# Redesigning an antibody against an AraC/XylS-type protein

The target is an HTH araC/xylS-type domain-containing protein from Enterobacteriaceae.

Target sequence: MSPLRYQKWLRLNEVRRTMLNEHYDVTTAAYAVGYESLSHFRREYLRMFGESPKRDITRLRKSVGQL

Starting antibody Fv, numbered sequentially along each chain: VH: EVQLVESGGGLVQPGGSLRLSCAASGFTSKYYNDHWVRQAPGKGLEWVARIVARYGYTRYADSVKGRFTISADTSKNTAYLQMNSLRAEDTAVYYCSRTSIRNGGTFSVWGQGTLVTVSS VL: DIQMTQSPSSLSASVGDRVTITCRASQDIDQALAWYQQKPGKAPKLLIYSADNLASGVPSRFSGSRSGTDFTLTISSLQPEDFATYYCQQYYEMPLTFGQGTKVEIK

Folding the sequences together gives this model.
């Protein structure tokens, strides 16, 4: 993994963490880590994780609730 | 229970400088953005600047780039707007606002505003 | 930059009237639209976020809707305290931008 891609991975994982642990909505989490555009954020998220932010967090919240 | 209080407004001559402060209380999250929004007398709202407090990332409106600097002191829970090379068109009430955790980066918490008048 | 075109610039209405205010975005902003109410000498107050979600403590007579890039704020039955200026604001991308405002006057 390139240094640039790793930095994006860290940033996008922080988005996931804040949505799961701090209960931020998708938009708040994106801006909290320094994004300036929701369209840019959604493209990077999809490229990194293979799912849209909304779908991904819905699935992850469901899995956490089952545990 | 979250409160924001602006201060530092006043009368200043064109070309002058002024520093605004936005003191926050009752807020517990480490993940937030602070914004400045201004309103010229009898006019609408204009977004001015944003800082991501945790990381220090800044963004400015084109009308203020190179003249205004937003900063934050997270230990004092305070944001600042340093305004240099002030012009008559910068005359406005300046509000600070902090993003809500759940309201999608919208301006849900506002201070009372502080008036900046740029006049000779 | 995303331009927000708000209409009308002002309107007069009677208590009990249904009032609608329209805001058009210059490009697709999805649901990233907020509505604010501002009374003279006061800070703006958030009414609606995500185009159609009512903010906490806001009366149910306020509602928001979206059709493509057109957004509408509706007050179903105007009350004397609704006498204010209303602004839309996009938060899809920076710079964040507001509509020009709509002044609602009670006749």
């Amino acid at each position: 993994m390139s240094p640039l891609r790793y930095q994006k991975w860290l940033r996008l994982n922080e988005v996931r963490r804040t949505m799961l642990n701090e209960h931020y909505d998708v938009t708040t989490a994106a801006y909290a880590v320094g994004y300036e555009s929701l369209s840019h954020f959604r493209r990077e998220y999809l490229r990194m994780f293979g799912e849209s932010p909304k779908r991904d967090i819905t699935r992850l919240r469901k899995s956490v609730g089952q545990l | 229970e979250v409160q924001l209080v602006e201060s530092g407004g006043g009368l200043v001559q064109p070309g002058g400088s002024l520093r605004l402060s936005c003191a926050a209380s009752g807020f517990t999250s480490k993940y937030y953005n602070d914004h400045w929004v201004r309103q010229a007398p009898g006019k609408g709202l204009e977004w001015v600047a944003r800082i991501v407090a945790r990381y220090g990332y800044t963004r400015y409106a084109d009308s203020v780039k190179g003249r205004f600097t937003i900063s934050a002191d997270t230990s004092k829970n305070t944001a600042y707007l340093q305004m240099n090379s002030l012009r008559a068109e910068d005359t406005a009430v300046y509000y600070c606002s902090r993003t809500s955790i759940r309201n999608g980066g919208t301006f849900s918490v506002w201070g009372q505003g502080t008036l900046v008048t740029v006049s000779s | 930059d995303i331009q927000m075109t708000q209409s009308p610039s002002s309107l007069s209405a009677s208590v009990g009237d249904r009032v609608t205010i329209t805001c058009r975005a210059s490009q697709d902003i999805d649901q990233a639209l907020a509505w604010y109410q501002q009374k003279p000498g006061k800070a703006p107050k958030l009414l609606i976020y995500s185009a159609d979600n009512l903010a906490s403590g806001v009366p149910s007579r306020f509602s928001g809707s979206r059709s493509g890039t057109d957004f509408t704020l509706t007050i179903s039955s105007l009350q004397p305290e609704d006498f204010a200026t209303y602004y839309c604001q996009q938060y899809y991308e920076m710079p964040l931008t507001f509509g020009q405002g709509t002044k609602v006057e009670i006749k």

Every structure and binding outcome here comes from computation rather than experiment.

## Heavy-chain Val52Leu

The predicted verdict on heavy-chain Val52Leu is an equivalent binder. In CDR-H2, valine only grazes the target's Tyr31, Ala32 and Gly34, while the longer leucine rests against Val33. Some CDR-H1 contacts with the target's Glu22 and Tyr24 disappear, perhaps cancelling that gain. The starting design remains the parent.

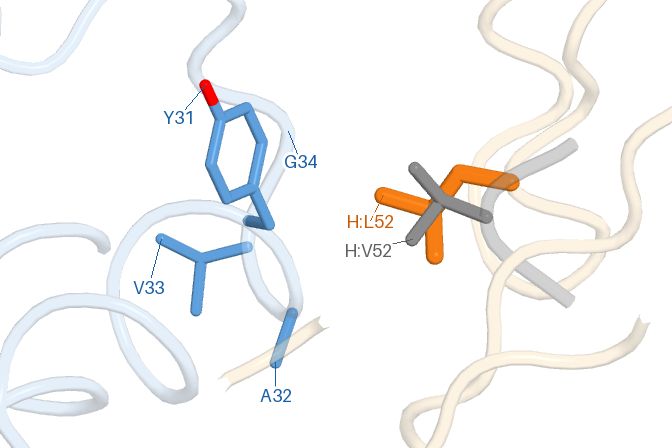
Heavy-chain Val52Leu beside target Tyr31, Ala32, Val33 and Gly34, with the old side chain gray, the new one orange and target residues blue. The close-ups each come from a single predicted structure, whose polar contacts are dashed; the text goes by what most predictions agree on, which may be fewer bonds.

## Light-chain Leu96Trp

Carrying light-chain Leu96Trp, the binder is expected to attach more firmly. This CDR-L3 leucine has no lasting contact with the target, but tryptophan reaches the target's Tyr31. Its broad aromatic ring probably fills space that leucine leaves empty. This candidate becomes the parent.

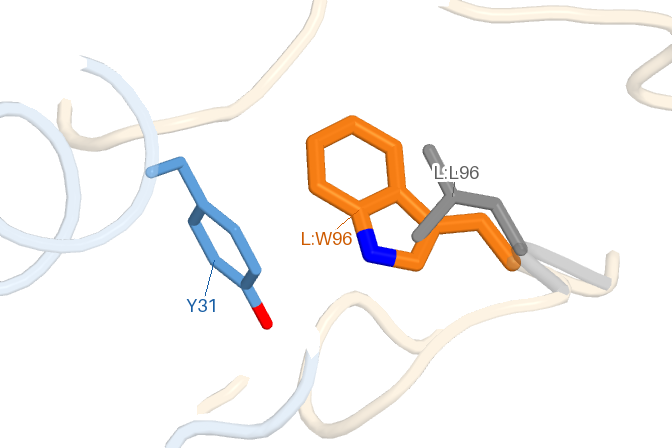
Light-chain Leu96Trp with target Tyr31.

## Heavy-chain Tyr55Lys

In the heavy-chain Tyr55Lys variant, the modelled hold on the target is essentially unchanged. Lysine keeps this CDR-H2 position's contact with the target's Val33 and adds a salt bridge to Glu14. The cost of stripping water from the charges may offset their attraction. Tyrosine stays.

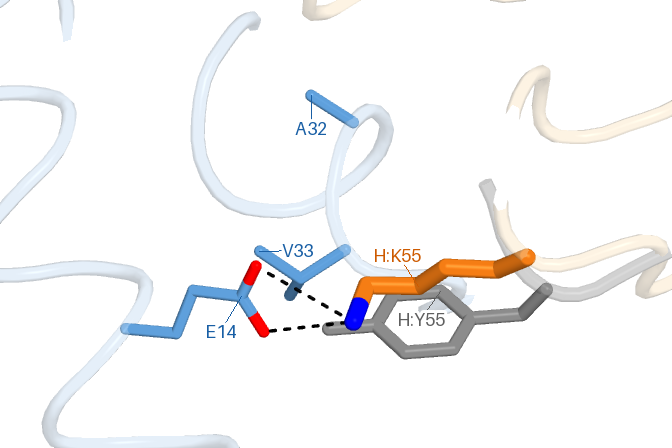
Heavy-chain Tyr55Lys near target Glu14, Ala32 and Val33.

## Heavy-chain Thr58Ile/Gly104Asn and light-chain Tyr92Arg

In this model, heavy-chain Thr58Ile/Gly104Asn with light-chain Tyr92Arg appears to leave the antibody worse at binding. Position 58 hardly meets the target's Glu36 either way, and Asn104 loses glycine's backbone hydrogen bond to the target's Asp25.

Arg92, in CDR-L3, preserves tyrosine's contacts with the target's Tyr31, Leu38 and Ser39, but light-chain Asp30 loses its salt bridge to the target's Arg42. A new positive charge near Arg42 is a plausible problem, though this candidate cannot isolate it. All three replacements are dropped.

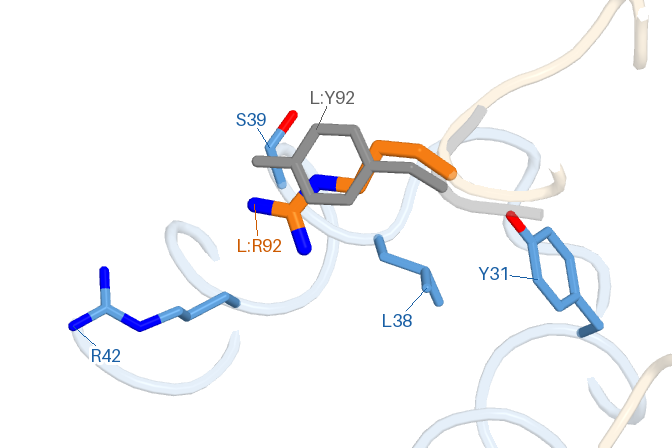
Light-chain Tyr92Arg among target Tyr31, Leu38, Ser39 and Arg42.

## Heavy-chain Asn33Thr/Tyr55Phe/Gly105Asp

For heavy-chain Asn33Thr/Tyr55Phe/Gly105Asp, the computed verdict is an impaired binder. Thr33 keeps asparagine's hydrogen bond to the target's Tyr31 backbone, and Phe55 touches the target's Arg11 as well as Val33. In CDR-H3, Asp105 adds contacts with the target's Thr28 and Tyr31.

CDR-H2 gains further contacts, but CDR-H1 loses some with the target's Glu22 and Tyr24. Those losses, or a partly buried aspartate, may outweigh the gains. The parent stands.

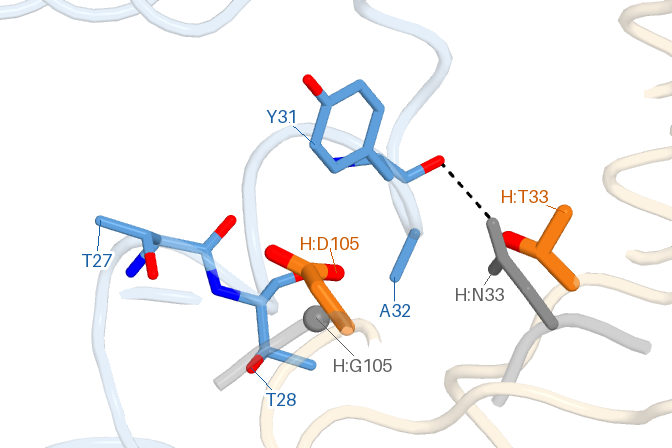
Heavy-chain Gly105Asp and Asn33Thr with target Thr27, Thr28, Tyr31 and Ala32.

## Light-chain Met94Phe

With light-chain Met94Phe, the binder should attach about as firmly, according to the prediction. Both residues lie against the target's Tyr31 and Glu36 and form a backbone hydrogen bond with Glu36. Either large hydrophobic side chain seems to serve here, and methionine stays.

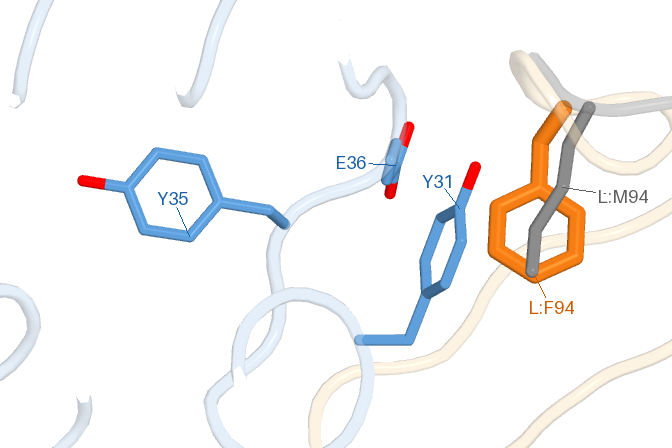
Light-chain Met94Phe beside target Tyr31, Tyr35 and Glu36.

## Heavy-chain Ile101Lys

In the heavy-chain Ile101Lys variant, the predicted hold is stronger. Isoleucine in CDR-H3 simply leans on the target's Tyr24. Lysine keeps that contact, hydrogen-bonds to the target's Glu22 backbone, and uses its own backbone to bond with Asp25 and Thr28. Neighboring heavy-chain Arg102 also gains a bond to the target's His23 backbone.

A long side chain with a polar tip seems to help seat the loop. This candidate is the new parent.

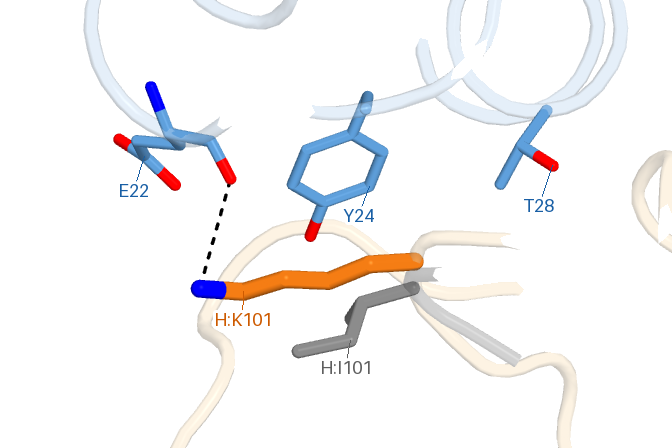
Heavy-chain Ile101Lys with target Glu22, Tyr24 and Thr28.

## Light-chain Ala32Val

Light-chain Ala32Val appears to leave modelled binding no better or worse. Valine in CDR-L1 settles against the target's Leu38, which alanine only brushes. The added hydrophobic contact is perhaps too small to matter, and alanine stays.

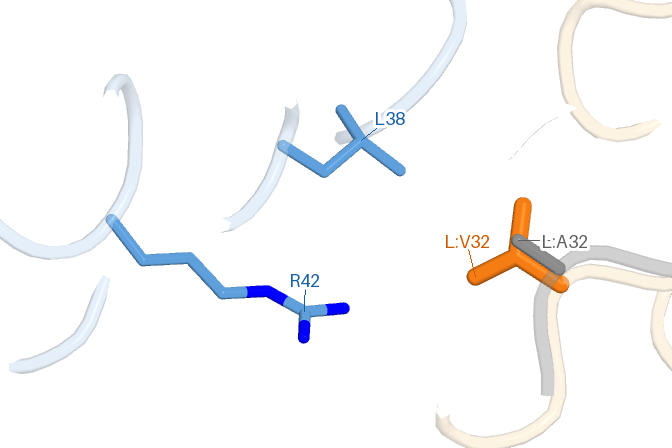
Light-chain Ala32Val near target Leu38 and Arg42.

## Heavy-chain Tyr31Lys/Tyr57Phe and light-chain Tyr92Glu

The prediction for heavy-chain Tyr31Lys/Tyr57Phe with light-chain Tyr92Glu is an improved binder. In CDR-H1, tyrosine hydrogen-bonds to the target's Glu14 and Arg17. Lysine instead forms salt bridges with Glu14 and Glu22 and a hydrogen bond with Thr18, while retaining the Tyr24 contacts. Heavy-chain Arg54 also pairs with Glu14, and Phe57 covers the target's Gly34 as tyrosine did.

Light-chain Glu92 gives up packing against the target's Leu38 and Ser39 but keeps its backbone bonds, adding a hydrogen bond to the Ser39 backbone and a salt bridge to Arg42. Complementary charges on both chains are a likely explanation, although no single replacement can take the credit. All three enter the parent.

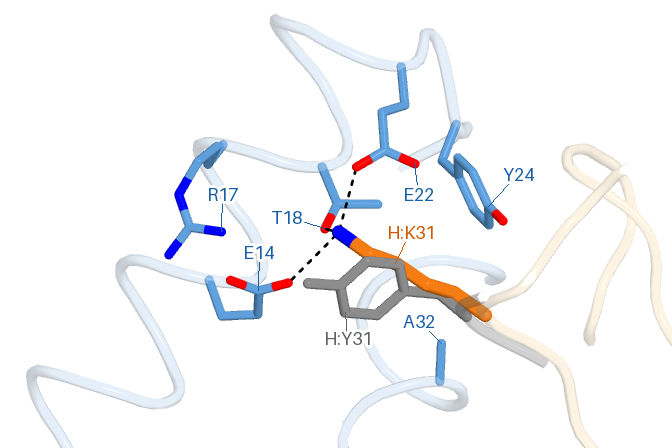
Heavy-chain Tyr31Lys among target Glu14, Arg17, Thr18, Glu22, Tyr24 and Ala32.

## Heavy-chain Gly105Asp

Carrying heavy-chain Gly105Asp alone, the binder is predicted to attach less firmly. Glycine sits lightly by the target's Thr27 and Tyr31, whereas aspartate presses against Tyr31. Light-chain Met94 loses its contact with that residue, and heavy-chain Asn103 loses a backbone bond to the target's Thr28, though heavy-chain Gly104 gains one to Asp25.

Both candidates containing Asp105 fare worse, suggesting that this spot has little room for a charged side chain. Glycine stays.

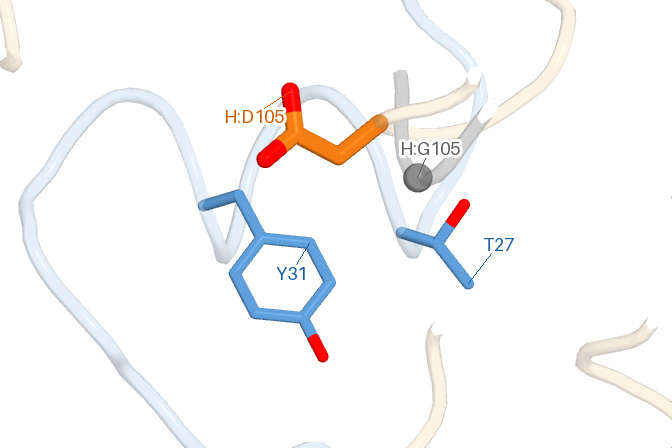
Heavy-chain Gly105Asp beside target Thr27 and Tyr31.

## Heavy-chain Gly104Asn

The computed hold of the heavy-chain Gly104Asn variant is about the same. Asparagine trades glycine's backbone bond to the target's Thr28 for one to Asp25, which it also rests against. Gains and losses elsewhere seem to balance. This hints that Asn104 alone does not explain the earlier setback with Thr58Ile and Tyr92Arg. The parent is kept.

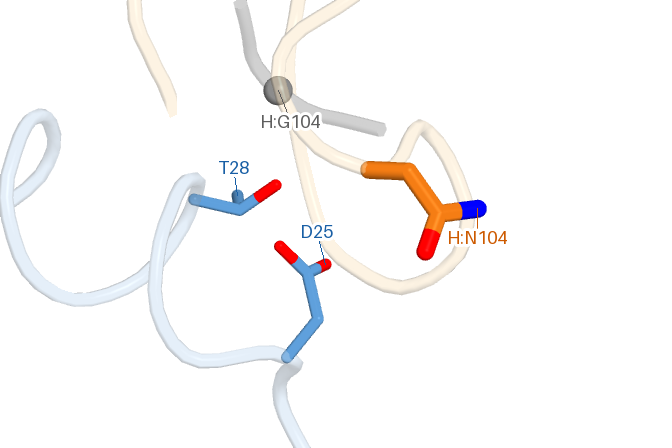
Heavy-chain Gly104Asn with target Asp25 and Thr28, the old binder overlaid on the new pose.

## Heavy-chain Phe57Tyr/Lys101Glu/Gly104Tyr

In this model, heavy-chain Phe57Tyr/Lys101Glu/Gly104Tyr leaves binding roughly level. Tyr57 still covers the target's Gly34. Glu101 keeps the contact with the target's Tyr24 but sheds lysine's hydrogen bonds. Tyr104 and heavy-chain Asn103 lose their backbone bonds to the target, while heavy-chain Gly105 gains one to Thr28.

The contacts do not explain why these losses cost so little, and the result cautions against calling a positive charge at 101 essential. None of the replacements is kept.

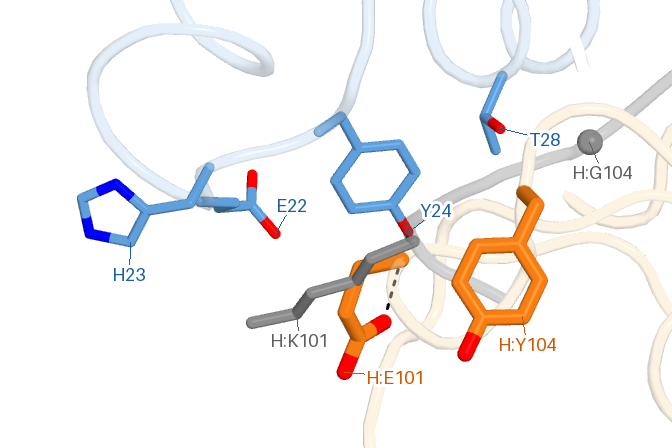
Heavy-chain Lys101Glu and Gly104Tyr near target Glu22, His23, Tyr24 and Thr28.

## Light-chain Glu93Asp

Light-chain Glu93Asp comes out as an equivalent binder in the prediction. Both acids touch the target's Ser37, and the shorter aspartate adds a hydrogen bond to it. That bond may merely replace one with water. Glutamate stays.

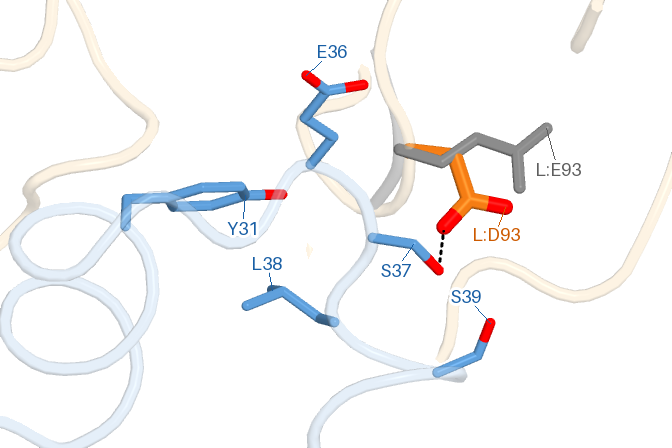
Light-chain Glu93Asp with target Tyr31, Glu36, Ser37, Leu38 and Ser39.

## Heavy-chain Arg102Leu

With heavy-chain Arg102Leu, the binder is expected to attach with similar firmness. Arginine lies against the target's Asp25, while leucine only skims that area. The arginine side chain apparently contributes little, but the parent retains it.

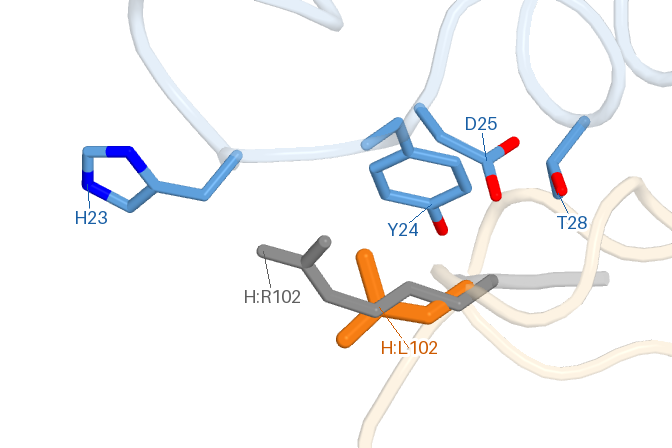
Heavy-chain Arg102Leu near target His23, Tyr24, Asp25 and Thr28.

## Heavy-chain Arg54Ser

In the heavy-chain Arg54Ser variant, the predicted hold is effectively unchanged. Serine gives up the salt bridge to the target's Glu14, and CDR-H1 loses some contacts with the target's Thr18, Glu22 and Tyr24. The bridge may be redundant, since heavy-chain Lys31 also pairs with Glu14. Arginine stays.

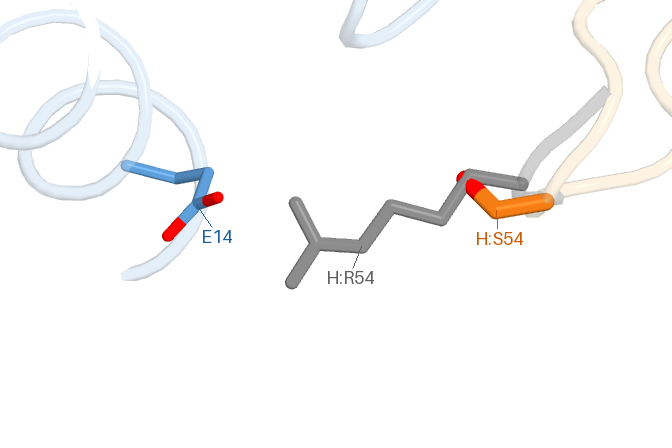
Heavy-chain Arg54Ser with target Glu14.

## The final design

The best design combines heavy-chain Tyr31Lys/Tyr57Phe/Ile101Lys with light-chain Tyr92Glu/Leu96Trp. It is predicted to bind far better than the starting antibody, with a confidently modelled interface.

Final sequences: VH: EVQLVESGGGLVQPGGSLRLSCAASGFTSKKYNDHWVRQAPGKGLEWVARIVARYGFTRYADSVKGRFTISADTSKNTAYLQMNSLRAEDTAVYYCSRTSKRNGGTFSVWGQGTLVTVSS VL: DIQMTQSPSSLSASVGDRVTITCRASQDIDQALAWYQQKPGKAPKLLIYSADNLASGVPSRFSGSRSGTDFTLTISSLQPEDFATYYCQQYEEMPWTFGQGTKVEIK

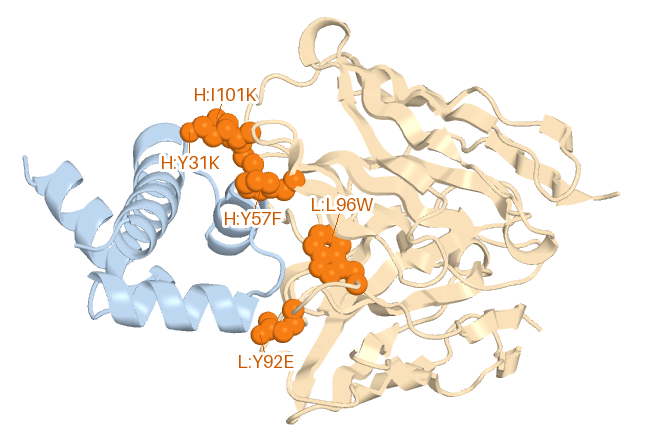
The final complex, with the target pale blue, the binder pale orange and side chains that differ from the start as orange spheres.

## What this target wants

The predictions favor large hydrophobic side chains around the target's Tyr31: tryptophan at light-chain 96, and methionine or phenylalanine at light-chain 94. At heavy-chain 101, they prefer lysine to isoleucine, probably because it both lies along the target's Tyr24 and reaches the Glu22 backbone, though glutamate is tolerated in one combination.

They also favor, as a set, heavy-chain Lys31 facing the target's Glu14 and Glu22, light-chain Glu92 facing Arg42, and heavy-chain Phe57 over Gly34, where tyrosine also fits. Heavy-chain Arg50 and Arg59 pair with the target's Glu36, and light-chain Asp30 with Arg42, although these positions are untested.

The predictions argue against aspartate at heavy-chain 105, where glycine does better, and more tentatively against arginine at light-chain 92. Extra contacts from heavy-chain 52 and 55 or light-chain 32 and 93 bring no clear computed gain.